# Tuning a nanobody against ribosomal protein uL24

The target is large ribosomal subunit protein uL24 from Finegoldia magna.

Target sequence: MKIKNGDTVIVISGKDKGKTGNVIEVLAKKNKVVVEGVNIVTKHQKANGRGVESGLIKKEAPIDVSNVMYYDAKNKKGTRLGYKFEDGKKVRFMKSNNETIK

Starting nanobody, numbered sequentially: QVQLVESGGGLVQAGGSLRLSCAASGRTFSIYIMGWYRQAPGKQRELVAAIYRFDETAYGDFVKGRFTISRGNAKNTVYLQMNSLSVEDTAVYYCAAQLYKYGPPQPPSESNADYWGQGTQVTVSS

In silico complex, binder last:
Amino acid sequence: MKIKNGDTVIVISGKDKGKTGNVIEVLAKKNKVVVEGVNIVTKHQKANGRGVESGLIKKEAPIDVSNVMYYDAKNKKGTRLGYKFEDGKKVRFMKSNNETIK
Amino acid sequence: QVQLVESGGGLVQAGGSLRLSCAASGRTFSIYIMGWYRQAPGKQRELVAAIYRFDETAYGDFVKGRFTISRGNAKNTVYLQMNSLSVEDTAVYYCAAQLYKYGPPQPPSESNADYWGQGTQVTVSS
Repeated sequence: MKIKNGDTVIVISGKDKGKTGNVIEVLAKKNKVVVEGVNIVTKHQKANGRGVESGLIKKEAPIDVSNVMYYDAKNKKGTRLGYKFEDGKKVRFMKSNNETIK
Repeated sequence: QVQLVESGGGLVQAGGSLRLSCAASGRTFSIYIMGWYRQAPGKQRELVAAIYRFDETAYGDFVKGRFTISRGNAKNTVYLQMNSLSVEDTAVYYCAAQLYKYGPPQPPSESNADYWGQGTQVTVSS
């Protein structure tokens, strides 16, 4: 999976289409990502025995990686990613403009 | 890697107020549950307050409405407003960060915290 933790992505389909956010977690085995501010659900938080209150807590649920693209903030558009070698090292690049990421 | 720096501690008379601040370095607070803990001499470290990523809050039973945790907008800062202080509130107060991942809920606790500040002393005189 070319998308990594910490990447900024844009949602390209579904109810959150057009939102951008940082990748919090990559679930590679399921081809899913968790994106900050995207696909927010409510879960019940169980109280522990140390005075912590129980309640309804919001968190992002995973979405399929096919629903996002890497977001090139400089050019304000999504792009697909490729791999190339620079000085013998495999690096990611943005297919839209051939620029290396990182 | 998160570095936490507390400030705002000091000496205050009973019935008084203090506001503690915790500044985080590095990445944003957006993926952490932030918390305040305290430890008095000879006692175990205990949860004072926690704030989740969407500003849901939890408090230790001893707080009884006297303290309020809040988050600065756009800044990596968490505050603890402490009102109606008593001598029993004398302790070192620690800021902590706990990573909030998708999966089974991990409530705020000393054992679940991933990063700790060095602490700030709060002393309440009678």

Every structure and binding outcome here is computed, not measured.

## Step 1: E56D and K101T

Does this version bind better than the parent sequence, our starting nanobody?

Result: No, it is predicted to be poorer. In the binder's CDR2 loop, E56 rests against target I57 and hydrogen-bonds to the K58 backbone. The variant cannot be placed reliably. Aspartate may be too short for that bond, though K101T could also contribute.

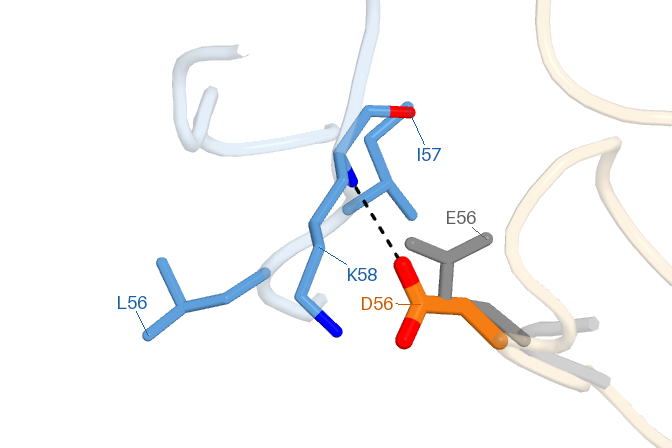
E56D beside target L56, I57 and K58, with the old side chain gray, the new one orange and the target blue. These views use one predicted model apiece and draw its polar contacts as dashes; a bond that most other predictions lack is treated as absent in the text.

## Step 2: R53Y and K101G

If built, would this variant beat the parent sequence?

Result: Probably not; it falls short in the prediction. Binder R53 forms a salt bridge with target E60, which neutral tyrosine cannot replace, and glycine may loosen CDR3. No dependable binding arrangement emerges.

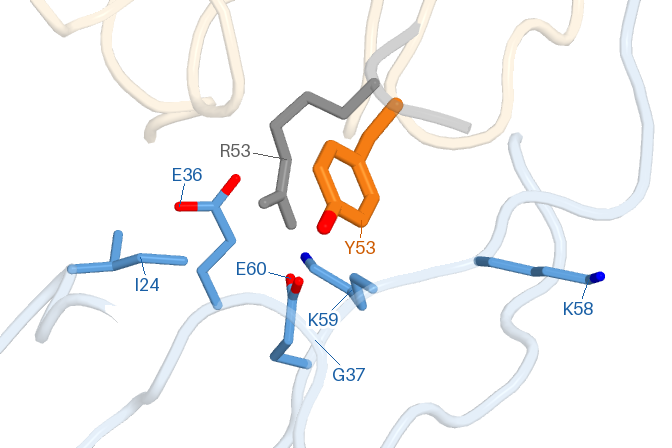
R53Y, overlaid on the parent's pose, near target K58, K59 and E60.

## Step 3: F54P and P108T

What is the likely effect of these swaps?

Result: A predicted loss in binding. Binder F54 lies against target I40, K58 and E60, while binder P108 only grazes the surface. The variant's placement is uncertain, but losing the aromatic ring seems the likelier cause.

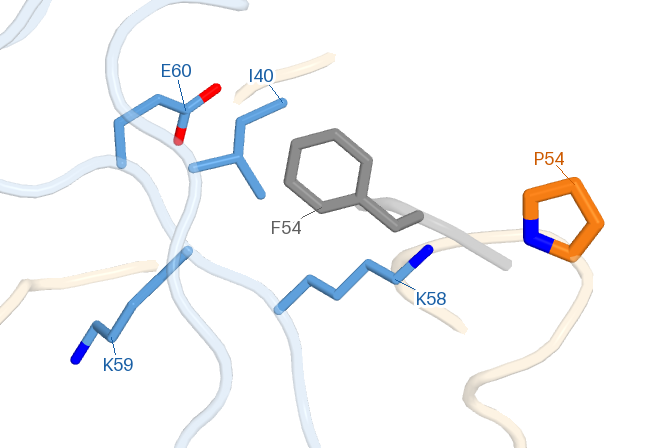
F54P, overlaid on the parent's pose, near target I40, K58 and E60.

## Step 4: Y59N and Y100A

Is this variant at least as good as the parent sequence?

Result: Yes, a predicted match, though ties are not carried forward. Alanine gives up Y100's contact with target K59, N59 stays peripheral, and binder D61 now meets target G51. The loss and gain may offset each other.

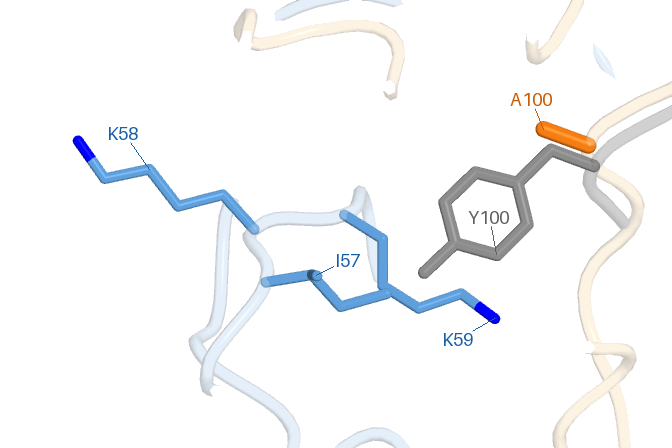
Y100A beside target I57, K58 and K59.

## Step 5: S30D and Y100D

Do these two aspartates make a better binder?

Result: No, the designs are predicted to be on par. Binder D100 gains a salt bridge with target K59, but D30 trades serine's hydrogen bond to target E36 for neighbouring negative charges. Attraction and repulsion plausibly cancel.

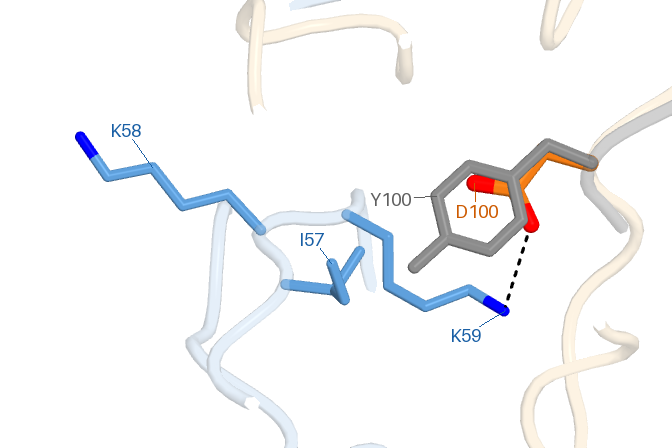
Y100D beside target I57, K58 and K59.

## Step 6: P105Q and P107R

Would replacing these CDR3 prolines beat the parent sequence?

Result: Most likely, yes. Predicted binding improves, and this becomes the parent sequence. Binder P107 contacted target N48; arginine keeps that contact, reaches Q45 and hydrogen-bonds to the K46 backbone. Its length and hydrogen-bond donors seem suited to this polar loop. Binder Q105 makes no stable contact, but could help by freeing the backbone.

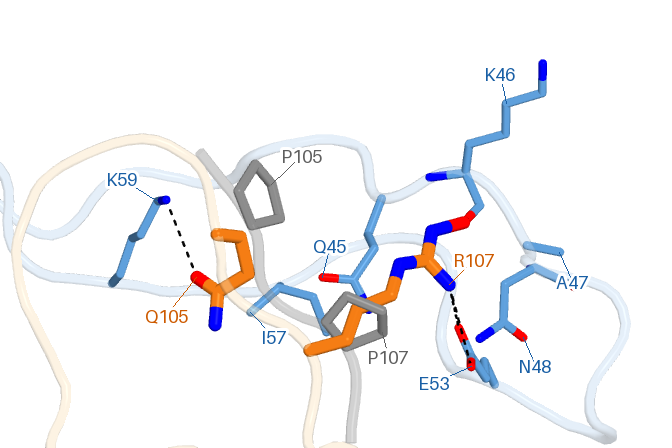
P107R and P105Q near target Q45, K46 and N48.

## Step 7: A58K and Q105P

How is this pair likely to affect binding?

Result: A large predicted loss. Binder A58 only brushes target V52 and E53. Lysine might seem a good partner for E53, yet no reliable complex emerges. Its bulk may interfere, or the restored proline may constrain CDR3.

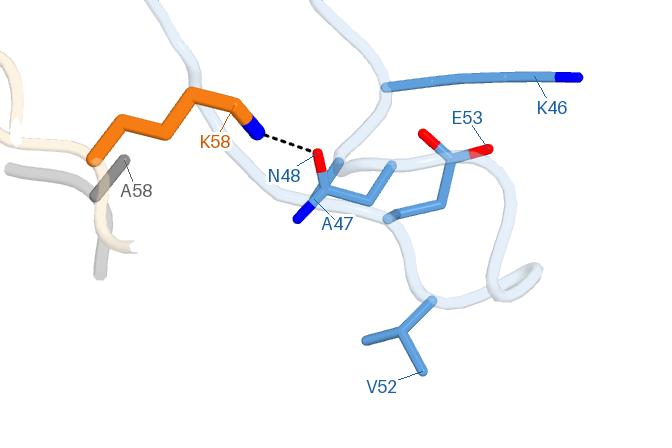
A58K near target N48, V52 and E53.

## Step 8: Y52N and Y59S

Does this variant keep up with the parent sequence?

Result: Yes, it draws level in the prediction, so the parent stays. Binder Y52 hydrogen-bonds to target Q45 and leans on I57; asparagine meets target L56 instead. The binder shifts, losing contacts with target I24 and K46 while its F54 and E56 gain others, perhaps in compensation.

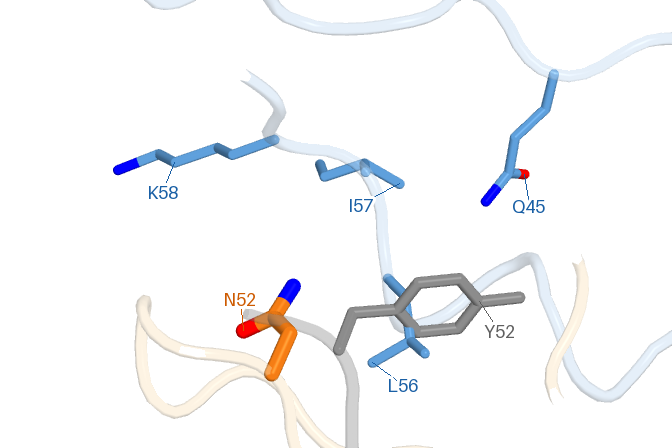
Y52N among target Q45, L56 and I57.

## Step 9: A58W and Y59L

Is this version an improvement on the parent sequence?

Result: No, it is modelled as a poorer binder. Tryptophan settles against target E53, but the binder moves: its Y52 and E56 leave target I57, and its Y100 leaves target K59. New contacts from binder Y102 apparently cannot make up the difference.

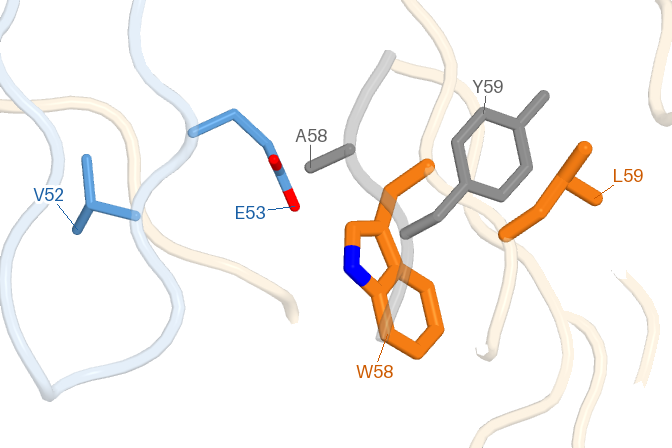
A58W and Y59L beside target V52 and E53.

## Step 10: Y52M and T57I

Would this variant, once made, outperform the parent sequence?

Result: Probably not; it is predicted to fall far short. Methionine cannot reproduce Y52's hydrogen bond to target Q45, and binder T57 had no lasting contact to lose. The variant has no trustworthy placement, and since step 8 tolerated losing Y52, contacts alone do not explain the drop.

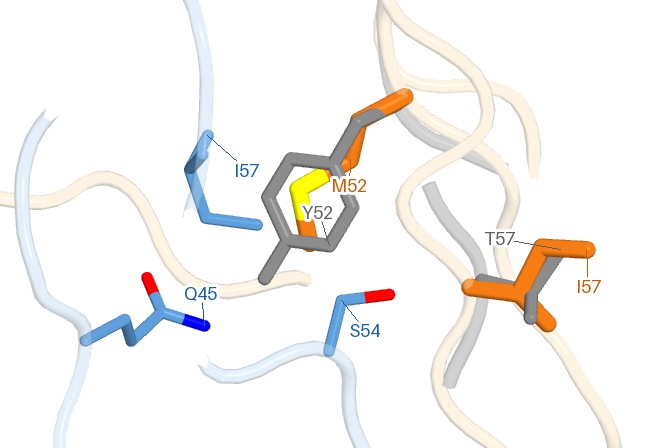
Y52M and T57I, overlaid on the parent's pose, near target Q45, S54 and I57.

## Step 11: Y52R and R107E

What should we expect from these charge changes?

Result: A steep fall in predicted binding. Both original residues contact target Q45, and the variant finds no convincing fit. Glutamate's side chain cannot donate R107's hydrogen bond to the target K46 backbone, though either swap could be responsible.

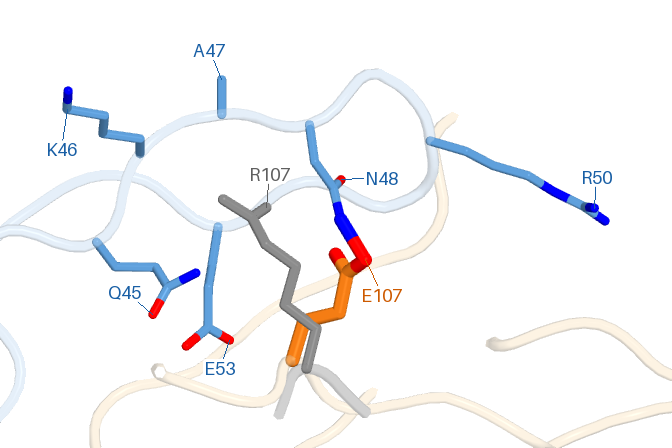
R107E beside target Q45, K46 and N48.

## Step 12: Y52V and R107F

Does this pair clear the bar set by the parent sequence?

Result: No, it is predicted to miss by a wide margin. Neither nonpolar side chain can make the hydrogen bonds to target Q45 and K46, which may be why the complex cannot be modelled with confidence.

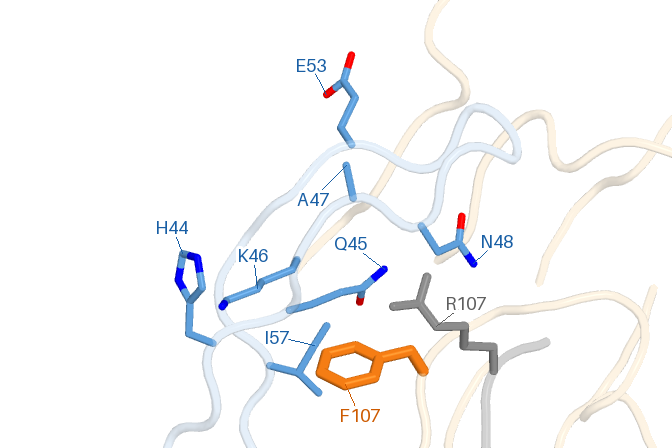
R107F beside target Q45, K46 and N48.

## Step 13: F29Y and K101Q

Does this version bind better than the parent sequence?

Result: Yes, far better in the prediction, and it becomes the parent sequence. In CDR1, F29 had no consistent contact, whereas tyrosine lies against target G6, N22 and I24. Its hydroxyl may suit this partly polar patch. Binder position 101 exchanges contact with target E25 for a hydrogen bond from its backbone to target K59.

Binder Y32, R53 and Y100 also gain contacts, while S30 and I31 each lose one. The benefit may come from this wider rearrangement, and neither swap can claim it alone.

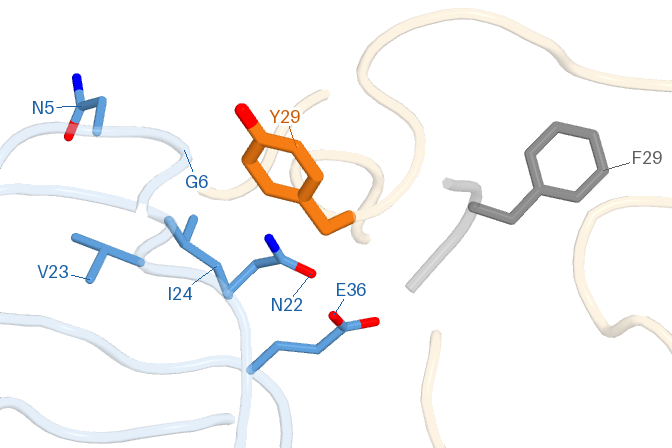
F29Y near target G6, N22 and I24, with the old binder overlaid on the new pose.

## Step 14: E56A and Y100A

If built, would this double alanine variant beat the parent sequence?

Result: Probably not; computed binding is far worse. Binder Y100 now touches target I24, V34, K59 and E60 and hydrogen-bonds to the E60 backbone. Y100A was tolerated in step 4, but may cost more here. E56A also removes the group that bonds to target K58, and no clear pose remains.

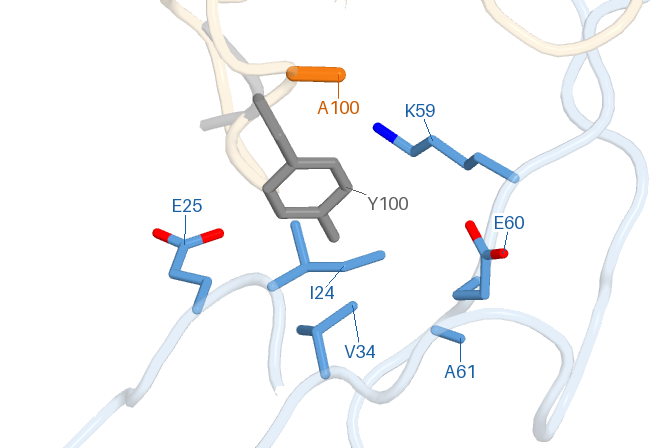
Y100A among target I24, V34, K59 and E60.

## Step 15: R53L and R107E

What is the likely effect of replacing these arginines?

Result: A large loss in modelled binding. Leucine cannot form a salt bridge with target E60, and glutamate is a poor substitute for R107's hydrogen bonding to target K46 and N48. Both may matter, though the variant's geometry is uncertain.

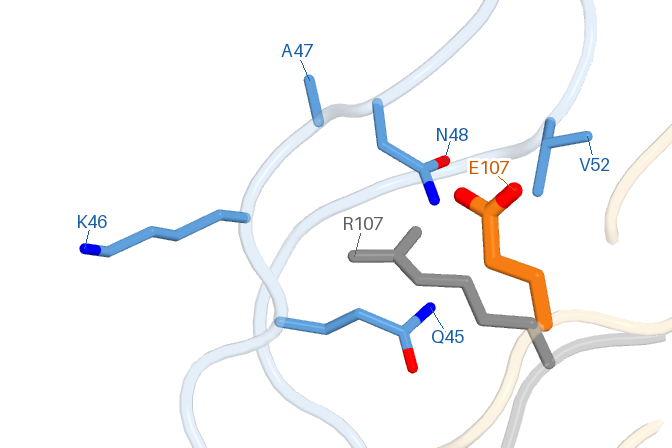
R107E, overlaid on the parent's pose, near target Q45, K46 and N48.

## Step 16: A58K and Y100R

Does this variant at least match the parent sequence?

Result: No, it is expected to be much weaker. Arginine replaces a well-packed ring with positive charge near target K59, while lysine may crowd the spot where binder A58 meets target E53. Without a reliable structure, both explanations are tentative.

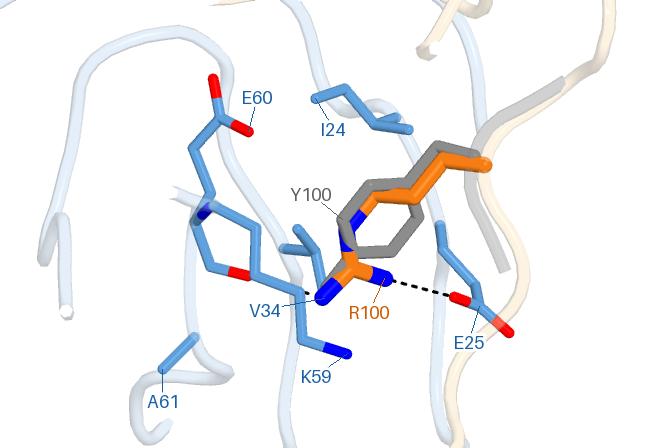
Y100R among target I24, V34, K59 and E60.

## Step 17: Y32N and Q105D

Do these swaps give a better binder?

Result: No, a far poorer one by prediction. Binder Y32 hydrogen-bonds to the target K58 backbone and rests on K59, probably beyond asparagine's reach. Binder Q105 only skims the target, though a new charge there could matter. The variant's position is unresolved.

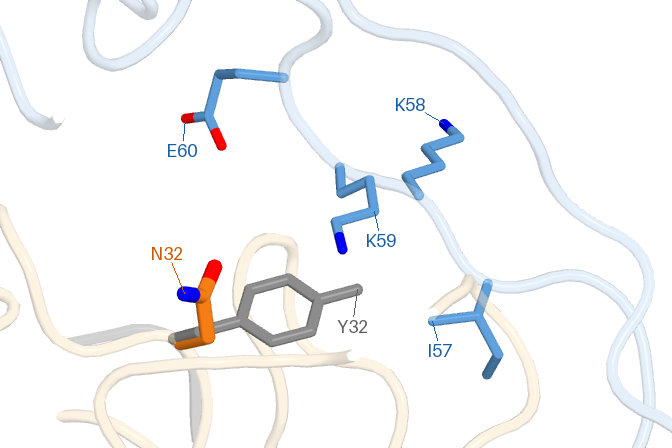
Y32N, overlaid on the parent's pose, near target K58 and K59.

## Step 18: S30N and T57K

Would a binder with these swaps beat the parent sequence?

Result: Probably not; they are predicted to be even, and the parent stays. Binder N30 contacts target I24, binder K57 makes a backbone-to-backbone hydrogen bond with target S54, and binder Q106 bonds to target K59. Why these extra contacts bring no gain is unclear.

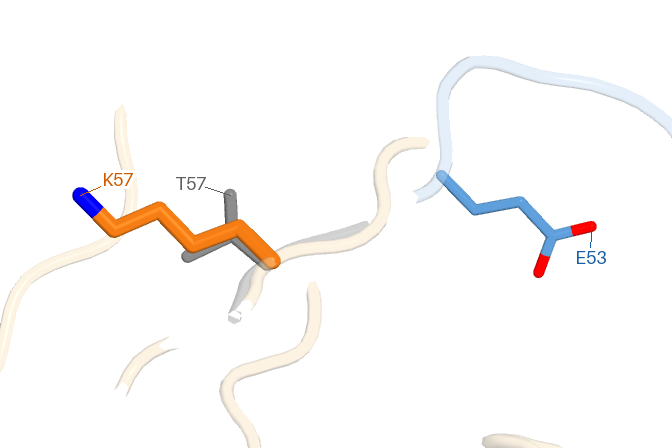
T57K beside target E53.

## What uL24 wants from a binder

The best design comes from step 13. It carries F29Y, K101Q, P105Q and P107R, has a confidently modelled interface, and is predicted to bind far better than the start.

Final sequence: QVQLVESGGGLVQAGGSLRLSCAASGRTYSIYIMGWYRQAPGKQRELVAAIYRFDETAYGDFVKGRFTISRGNAKNTVYLQMNSLSVEDTAVYYCAAQLYQYGPQQRPSESNADYWGQGTQVTVSS

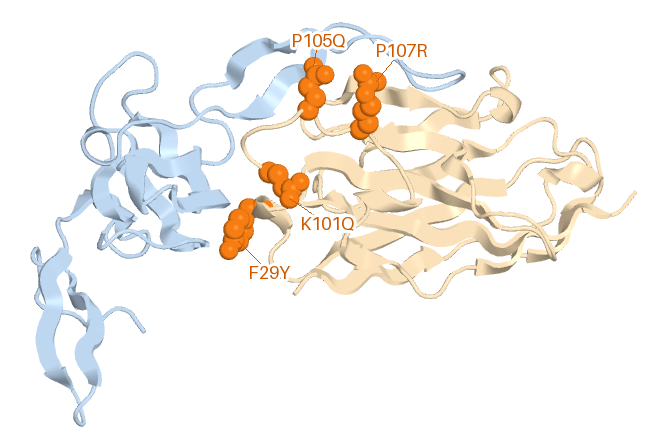
The final complex, with the target pale blue, the binder pale orange and the changed side chains as orange spheres.

The predictions favor aromatic side chains along the target's I57–E60 strand, supplied by binder Y32, Y52, F54 and Y100. Beside them, they favor a positive residue at binder position 53 to pair with target E60, and glutamate at 56 to reach the target K58 backbone.

On the flanks, they favor binder Y29 against target G6, N22 and I24, and a long hydrogen-bond donor, R107, against the target's Q45–N48 loop. These arrived with Q101 and Q105 respectively, so their individual roles remain inferred.

The predictions argue against shortening binder Y32 or E56, replacing F54 with proline, placing lysine or tryptophan at 58, or giving up R53 or R107, although all were tested only in pairs. Judge each swap against the current interface, since a position that tolerates change in one parent may carry more of the load in the next.